Scientist: The target is a bacterial MmcQ/YjbR family DNA-binding protein.

Target sequence: MEKQTLIAHCLTYPNAVEDYPFADNDLTIMRHPSGGKWFACIMHLQGKLCINLKCDPVRSEFLRRTYKGVYPAWHMNKEHWNTVEVNSVPKGELFAMIAHSFELTAPKIPKAKPMRKTEK

Starting minibinder sequence: DLSHLSRREQIIYRIRNDKKYPRFGAVFLRQLEEAKRLGIDIDDDQLEFLWNHFHAKAGQYRNDQDVADMFNQFARRIAAR

The predicted pose of the binder on its target:
């Protein structure tokens, strides 16, 4: 999988933003809008296309034991983030991990009260 | 034992107590407080990434102003949203 294909997949998530907060052209940040949380960091590490993804600690331990290409995150909290070598896992698993990271980092909207249109 | 501290406080503690580059850590925390005062929100995951990424490059920065300039460049990109 090429880096641009991976970015394109991340951009299919609701309101996802592609960002380059550093001068490094290789380091792509995928985030929620309006200064929102990061849900993916995409870069090459030692020539391999990698992505940092947030993950529940229990699921992280399972994934790390299952896939050699899933390990404690580069530059991020190692309890809640993994680095994934993109071509070392099945596409279905990779996309599930991205969806999980996106959900974990999304702003929470209280279900008891809709926040749109009813306040006109 | 840092278990009584919030995650944010644990990250700040590690930066403040960095043994290899203690002055770099001090400048970094000063710039973080300046960003907060300017209303620039840097969350815990961003802060931890930022520290580790800049720390890995710490040998490239020879004085306090270089560290401050690097941090301010990042903070301005966040604020430009």
């Amino acid at each position: 999988m090429e880096k641009q294909t991976l970015i394109a997949h991340c951009l299919t998530y609701p309101n996802a933003v592609e960002d380059y907060p550093f001068a490094d052209n290789d380091l792509t940040i995928m985030r929620h809008p309006s200064g929102g949380k990061w849900f993916a960091c995409i870069m090459h590490l030692q020539g391999k296309l990698c992505i940092n993804l947030k993950c529940d600690p229990v699921r992280s331990e399972f994934l790390r034991r299952t896939y050699k290409g899933v390990y404690p995150a580069w530059h991020m909290n190692k309890e809640h983030w993994n680095t994934v070598e993109v071509n070392s896992v099945p596409k279905g698993e990779l996309f599930a991990m991205i969806a999980h990271s996106f959900e974990l980092t999304a702003p929470k909207i209280p279900k008891a009260k809709p926040m749109r249109k009813t306040e006109k | 034992d840092l278990s009584h501290l919030s995650r944010r406080e644990q990250i700040i503690y590690r930066i403040r107590n960095d043994k290899k580059y203690p002055r770099f850590g001090a400048v970094f925390l000063r710039q973080l407080e300046e960003a907060k005062r300017l209303g620039i929100d840097i969350d815990d995951d961003q802060l931890e990434f930022l520290w580790n990424h800049f720390h890995a490059k710490a040998g490239q920065y020879r004085n306090d102003q270089d560290v401050a300039d690097m941090f301010n460049q990042f903070a301005r990109r966040i604020a430009a949203r």

Colleague: All structures and binding effects here are computed rather than measured, so they may be mistaken.

Scientist: The first trial makes E48R and A56S in the binder's helix 3. E48 rests against target M76 and N77, while A56 grazes target H75. What happens?

Colleague: Predicted affinity decreases sharply, and the variant has no reliable placement on the target. Reversing the charge at position 48 may be responsible, but its effect cannot be separated from that of A56S.

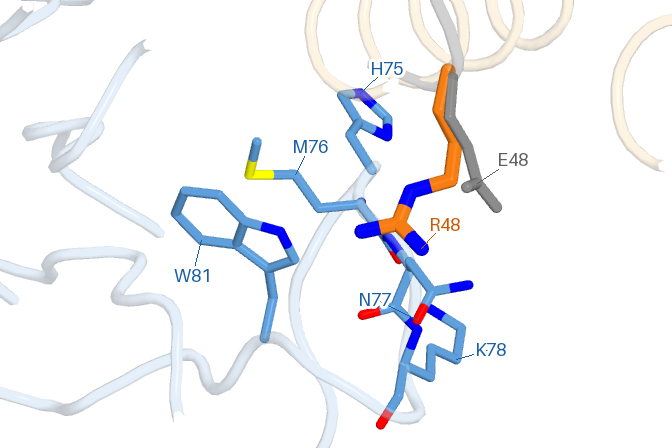
E48R, overlaid on the baseline pose near target H75, M76 and N77, with the old side chain gray, the new one orange and target residues blue. Dashes in these pictures mark polar contacts in a single prediction; the text counts only contacts that most of the models share.

Scientist: What about H53N with R77Q? Binder H53 touches target F22 and H75. R77, in helix 4, lies against target Y20 and P21 and hydrogen-bonds to the Y20 backbone.

Colleague: The predicted effect is strongly negative, leaving the binding geometry uncertain. Both replacements are smaller, so they may fall short of these target loops.

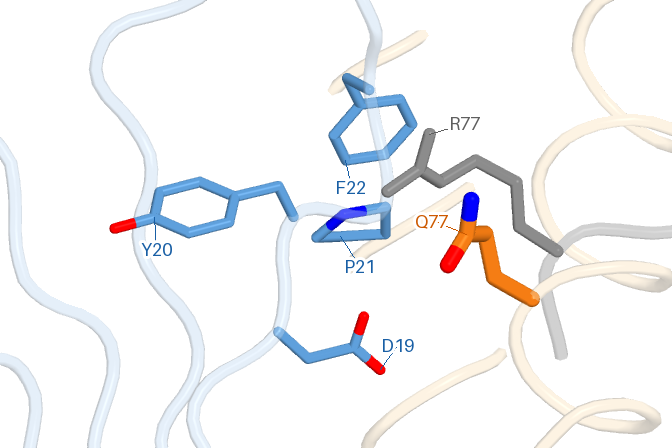
R77Q beside target D19, Y20, P21 and F22.

Scientist: And R7N alone, in helix 1, where the arginine leans on target N77?

Colleague: It is predicted to bind far worse, with no dependable pose. Asparagine probably lacks arginine's reach, although that small contact hardly explains so large a loss.

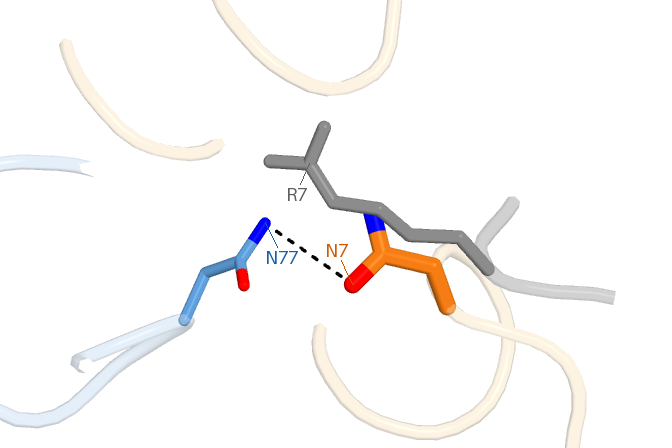
R7N near target N77.

Scientist: In helix 3, Q46 sits against target W38 and L50 against target F22. How do Q46W and L50F fare together?

Colleague: They are predicted to impair binding severely, and no clear arrangement emerges. Aromatic rings can stack favorably, but there may be too little room for these.

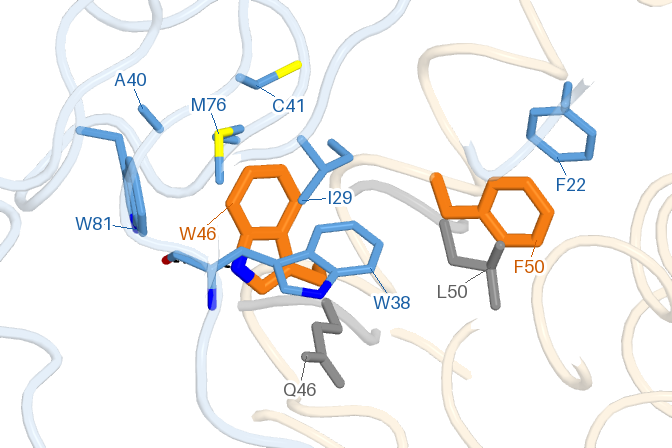
Q46W and L50F among target F22, W38, C41 and W81.

Scientist: Next come H53Y and F54N. Both original residues touch target F22, and H53 also meets target H75.

Colleague: Predicted affinity decreases, so the starting design remains the baseline. The new contacts are uncertain. Tyrosine might crowd the histidine's site, or polar asparagine might cover F22 poorly.

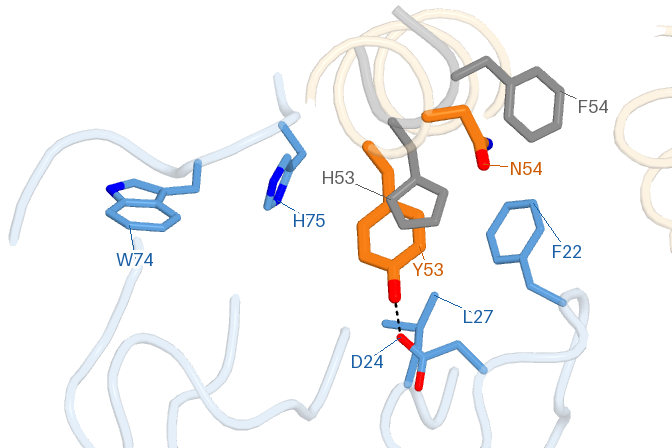
H53Y and F54N with target F22, D24, L27 and H75.

Scientist: What does L50A do, shortening the leucine that touches target F22?

Colleague: It is predicted to bind far better and becomes the baseline. Alanine still touches F22, while binder H53 gains contact with target L27 and binder R77 hydrogen-bonds to the F22 backbone. The small side chain probably lets the helix settle closer, consistent with crowding in the trial containing L50F.

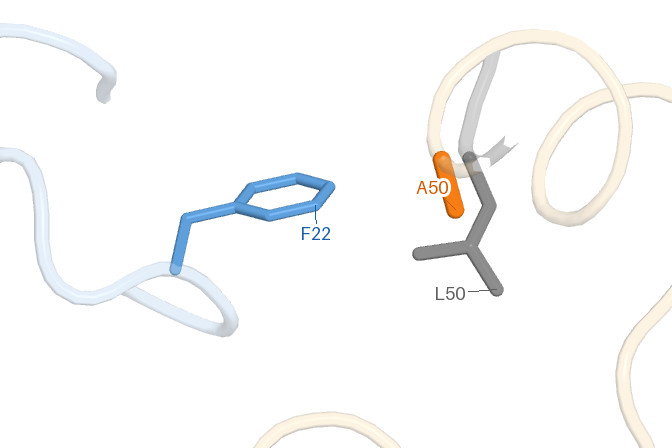
L50A beside target F22.

Scientist: Now take F49Y and N52V in helix 3. F49 nestles among target F22, L27, W38, C41, W74, H75 and M76. Binder N52 touches H75 and hydrogen-bonds to its backbone.

Colleague: The predicted effect is negative and large, with no trustworthy pose. Tyrosine may bury a hydroxyl in a mostly nonpolar pocket, while valine's side chain cannot hydrogen-bond. Either could account for it.

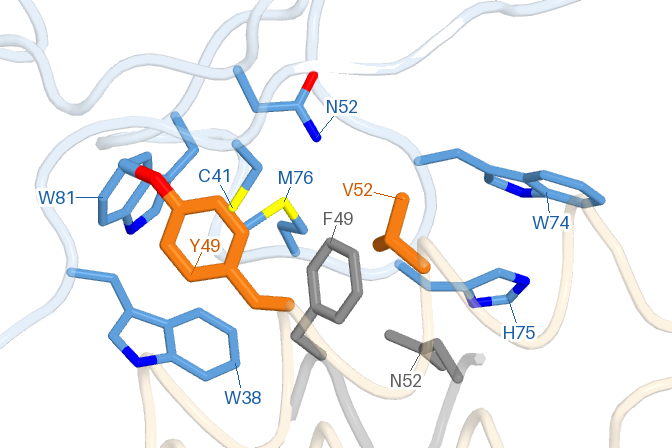
Binder F49Y and N52V near target W38, C41, W74, H75 and M76.

Scientist: In this baseline, binder A50 contacts target F22, and K57, farther along helix 3, forms a salt bridge with target D24. What follows from A50E and K57R?

Colleague: Predicted affinity decreases steeply, and the binder's placement is unresolved. Arginine preserves the positive charge, so the likelier cause is a larger, charged glutamate against the F22 ring, though this trial does not isolate it.

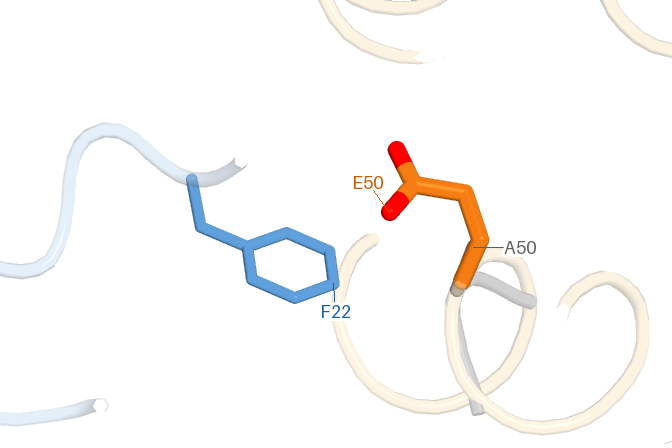
A50E next to target F22.

Scientist: How about D45L and E48Q in helix 3? D45 makes a salt bridge with target K54 and both touches and hydrogen-bonds to target W81. E48 rests on target N77.

Colleague: That variant is predicted to bind much worse, and its contacts cannot be assigned reliably. Both negative charges disappear, and leucine cannot reproduce aspartate's polar bonds, which plausibly contributes.

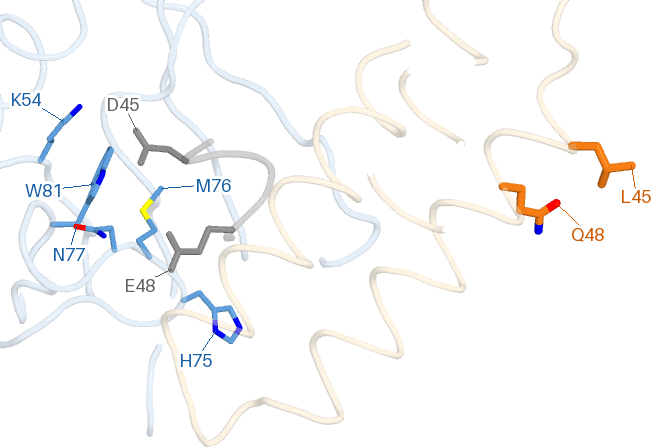
D45L and E48Q, overlaid on the baseline pose near target K54, N77 and W81.

Scientist: What if Q46Y alone replaces the glutamine lying against target W38?

Colleague: It is predicted to impair binding greatly, with no settled pose. Together with the trial containing Q46W, this suggests that position 46 accommodates bulky rings poorly, despite its aromatic neighbor.

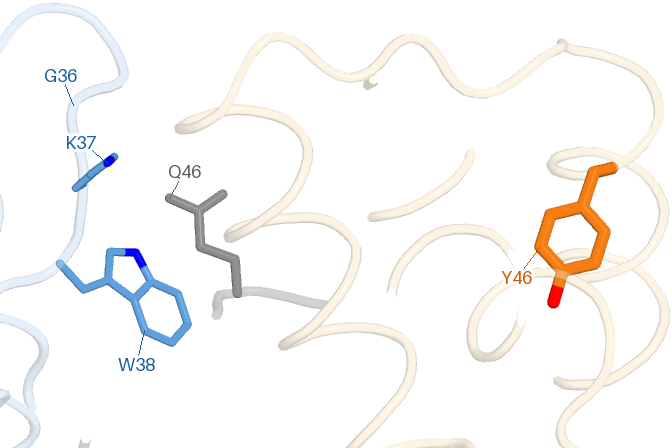
Q46Y, overlaid on the baseline pose beside target G36, K37 and W38.

Scientist: The next trial pairs N52Q with F54Y. Binder N52 bonds to the backbone of target H75, and F54 touches target F22.

Colleague: The predicted effect is strongly negative. Y54 stays on F22, but Q52 touches target W74 and lacks the H75 bond. Despite some new contacts elsewhere, binder F49 loses target F22, L27 and W74. These chemically modest replacements seem to shift F49 in its pocket.

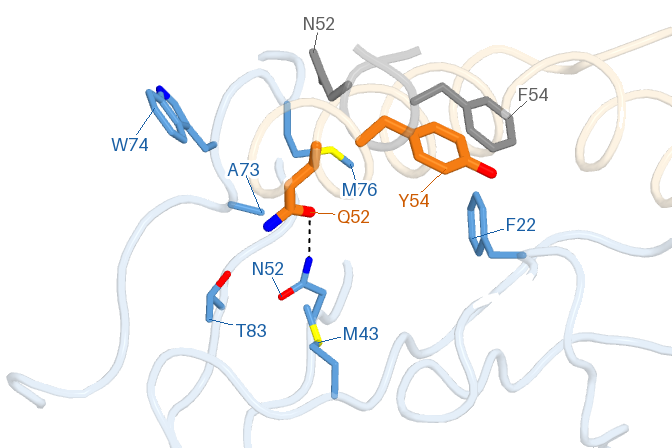
Binder N52Q and F54Y with target F22, W74 and M76.

Scientist: And Q46V with F74R? Binder Q46 meets target W38, while F74, in helix 4, covers target P21, F22 and W38.

Colleague: Predicted affinity decreases greatly, and no convincing complex forms. Arginine would put a charge on a nonpolar patch, and valine favors helices less than glutamine does. Both may matter.

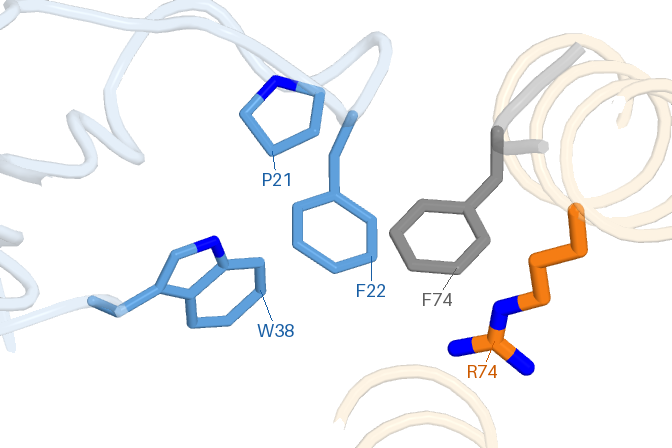
F74R, overlaid on the baseline pose by target P21, F22 and W38.

Scientist: Consider K57R with R81Y. Binder K57 pairs with target D24. The binder's terminal R81 forms a salt bridge with target D19 and lies against the similarly charged target R31.

Colleague: The pair is predicted to bind far worse, with its position in doubt. Losing the D19 bridge might contribute, but K57R also appears in another unfavorable pair and cannot be ruled out.

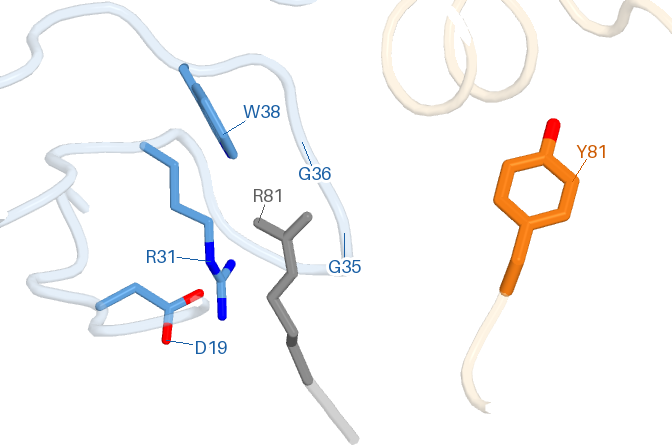
R81Y, overlaid on the baseline pose near target D19, R31 and W38.

Scientist: In helix 4, M70 has no steady target contact, and I78 only brushes target P21 and W38. What do M70E and I78V do?

Colleague: They are predicted to improve binding, and both join L50A in the baseline. E70 grazes target F22 and A23, and V78 grazes target G35. Binder R77 gains a salt bridge with target D19, though it nears target R31 and loses its F22 backbone bond, and binder F74 loses target P21. The benefit may be indirect, and neither replacement can be credited alone.

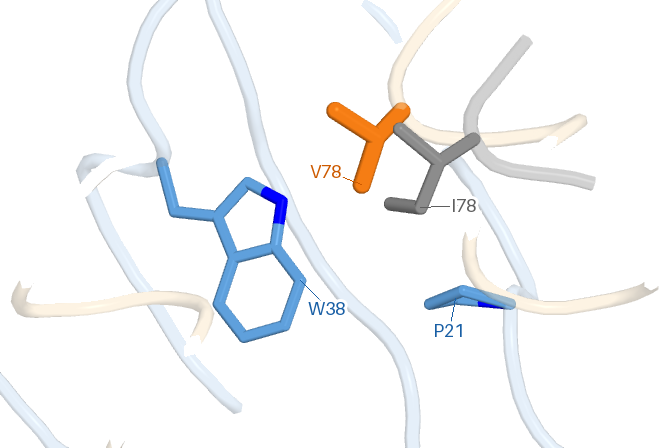
I78V near target P21 and W38.

Scientist: What about F54M and R81N? Binder F54 rests on target F22, and R81 now has a backbone hydrogen bond with target R31.

Colleague: Predicted affinity increases, and both are carried forward. M54 and N81 preserve those contacts, while binder E70 settles against F22 and binder Q73 gains a bond to the backbone of target P21. Flexible methionine may ease packing around F22, or neutral asparagine may suit the neighborhood of R31.

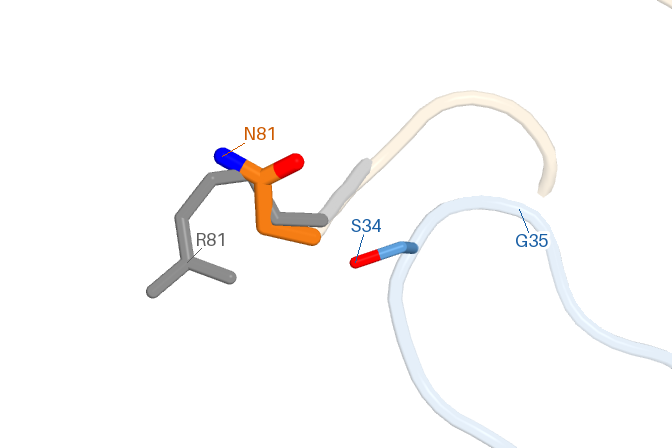
R81N beside target S34 and G35.

Scientist: Next are E70F and R77M. Binder E70 touches target F22 and hydrogen-bonds to the backbone of target A23. R77 contacts target P21 and bridges to target D19.

Colleague: These are predicted to impair binding severely. F70 only skims F22 and A23, and M77 keeps its packing without the salt bridge. Binder M54 leaves F22, and binder Q73 and A80 lose bonds to the backbone of target P21 and G35, respectively. Nonpolar side chains apparently cannot sustain this polar network.

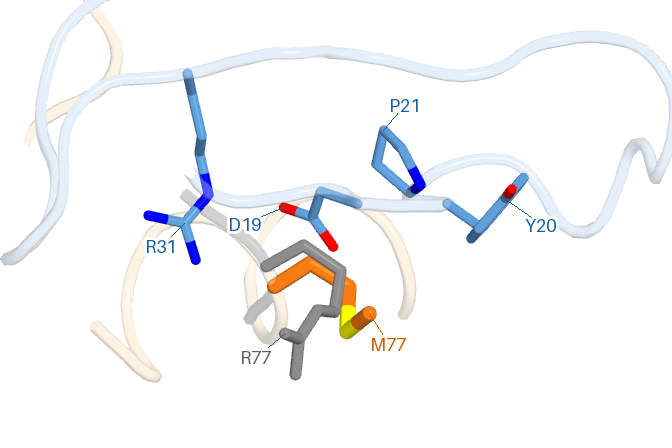
R77M among target D19, Y20, P21 and R31.

Scientist: How do Q73N and R77H compare? Binder Q73 hydrogen-bonds to the backbone of target Y20, P21 and F22, a helical turn from R77 and its bridge to target D19.

Colleague: Predicted affinity is essentially unchanged, so the baseline stays. N73 retains only the P21 bond, while H77 hydrogen-bonds to D19 and lies against D19, Y20 and P21. A hydrogen bond with added packing may substitute for the salt bridge.

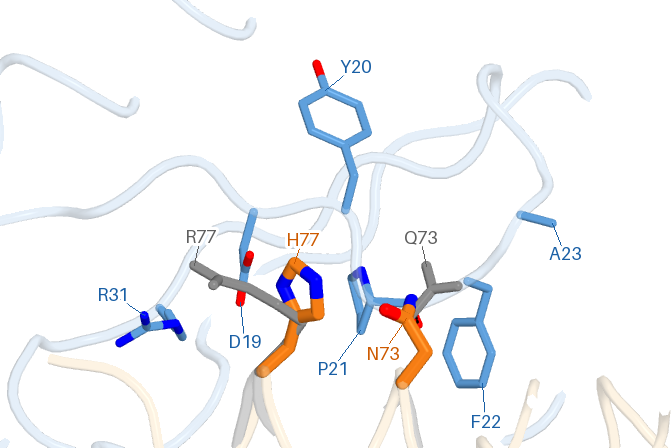
R77H and Q73N alongside target D19, Y20, P21 and F22.

Scientist: And D45L with A56Q? Binder D45 bonds to target K54 and W81, while A56 lightly contacts target H75.

Colleague: The variant is predicted to bind worse. L45 lies against target W38, M76 and W81, and Q56 hydrogen-bonds to H75, but aspartate's bonds vanish and binder R7 loses target N77. Both trials containing D45L suggest that leucine is a poor substitute here, though neither tests it alone.

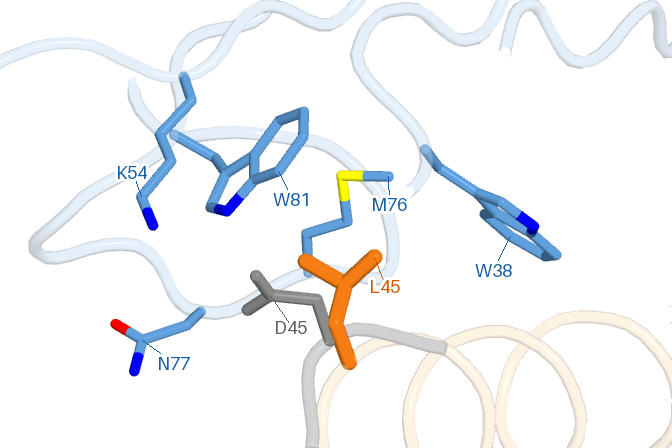
D45L among target W38, K54, M76 and W81.

Scientist: Which design ranks best overall?

Colleague: The one carrying L50A, F54M, M70E, I78V and R81N. It is predicted to bind far better than the start, with a confidently modelled interface.

Final sequence: DLSHLSRREQIIYRIRNDKKYPRFGAVFLRQLEEAKRLGIDIDDDQLEFAWNHMHAKAGQYRNDQDVADEFNQFARRVAAN

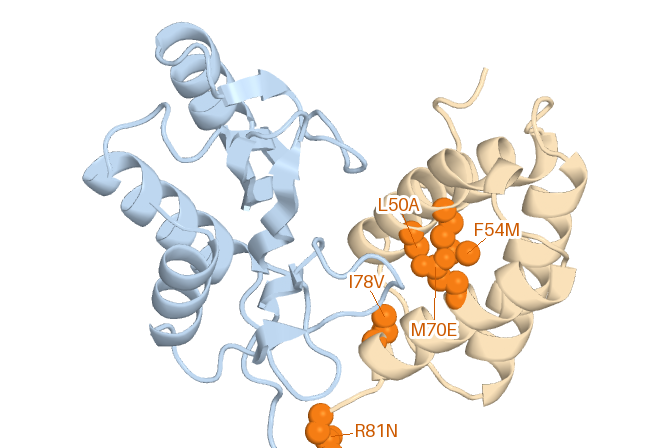
The final complex, with the target pale blue, the binder pale orange and side chains that differ from the start as orange spheres.

Scientist: What does this target want from a binder?

Colleague: The predictions favor a closely fitted nonpolar center: binder F49 in the pocket that includes target F22, W38 and W74, with binder H53, M54 and F74 around F22. The clearest lessons come from single replacements, which favor small alanine at 50, glutamine over tyrosine at 46, and long arginine over asparagine at 7.

Around that center, they favor polar partners: binder D45 for target K54 and W81, binder N52 for the target H75 backbone, and binder E70 and Q73 for the target backbone from Y20 to A23. Position 77 appears to need a side chain that can bond to target D19, such as arginine or histidine. These preferences rest on paired replacements and are less certain. Overall, the predictions favor avoiding bulky rings at 46 and 50, charges at 50 and 74, and nonpolar replacements that remove the hydrogen bonds and salt bridges around the rim.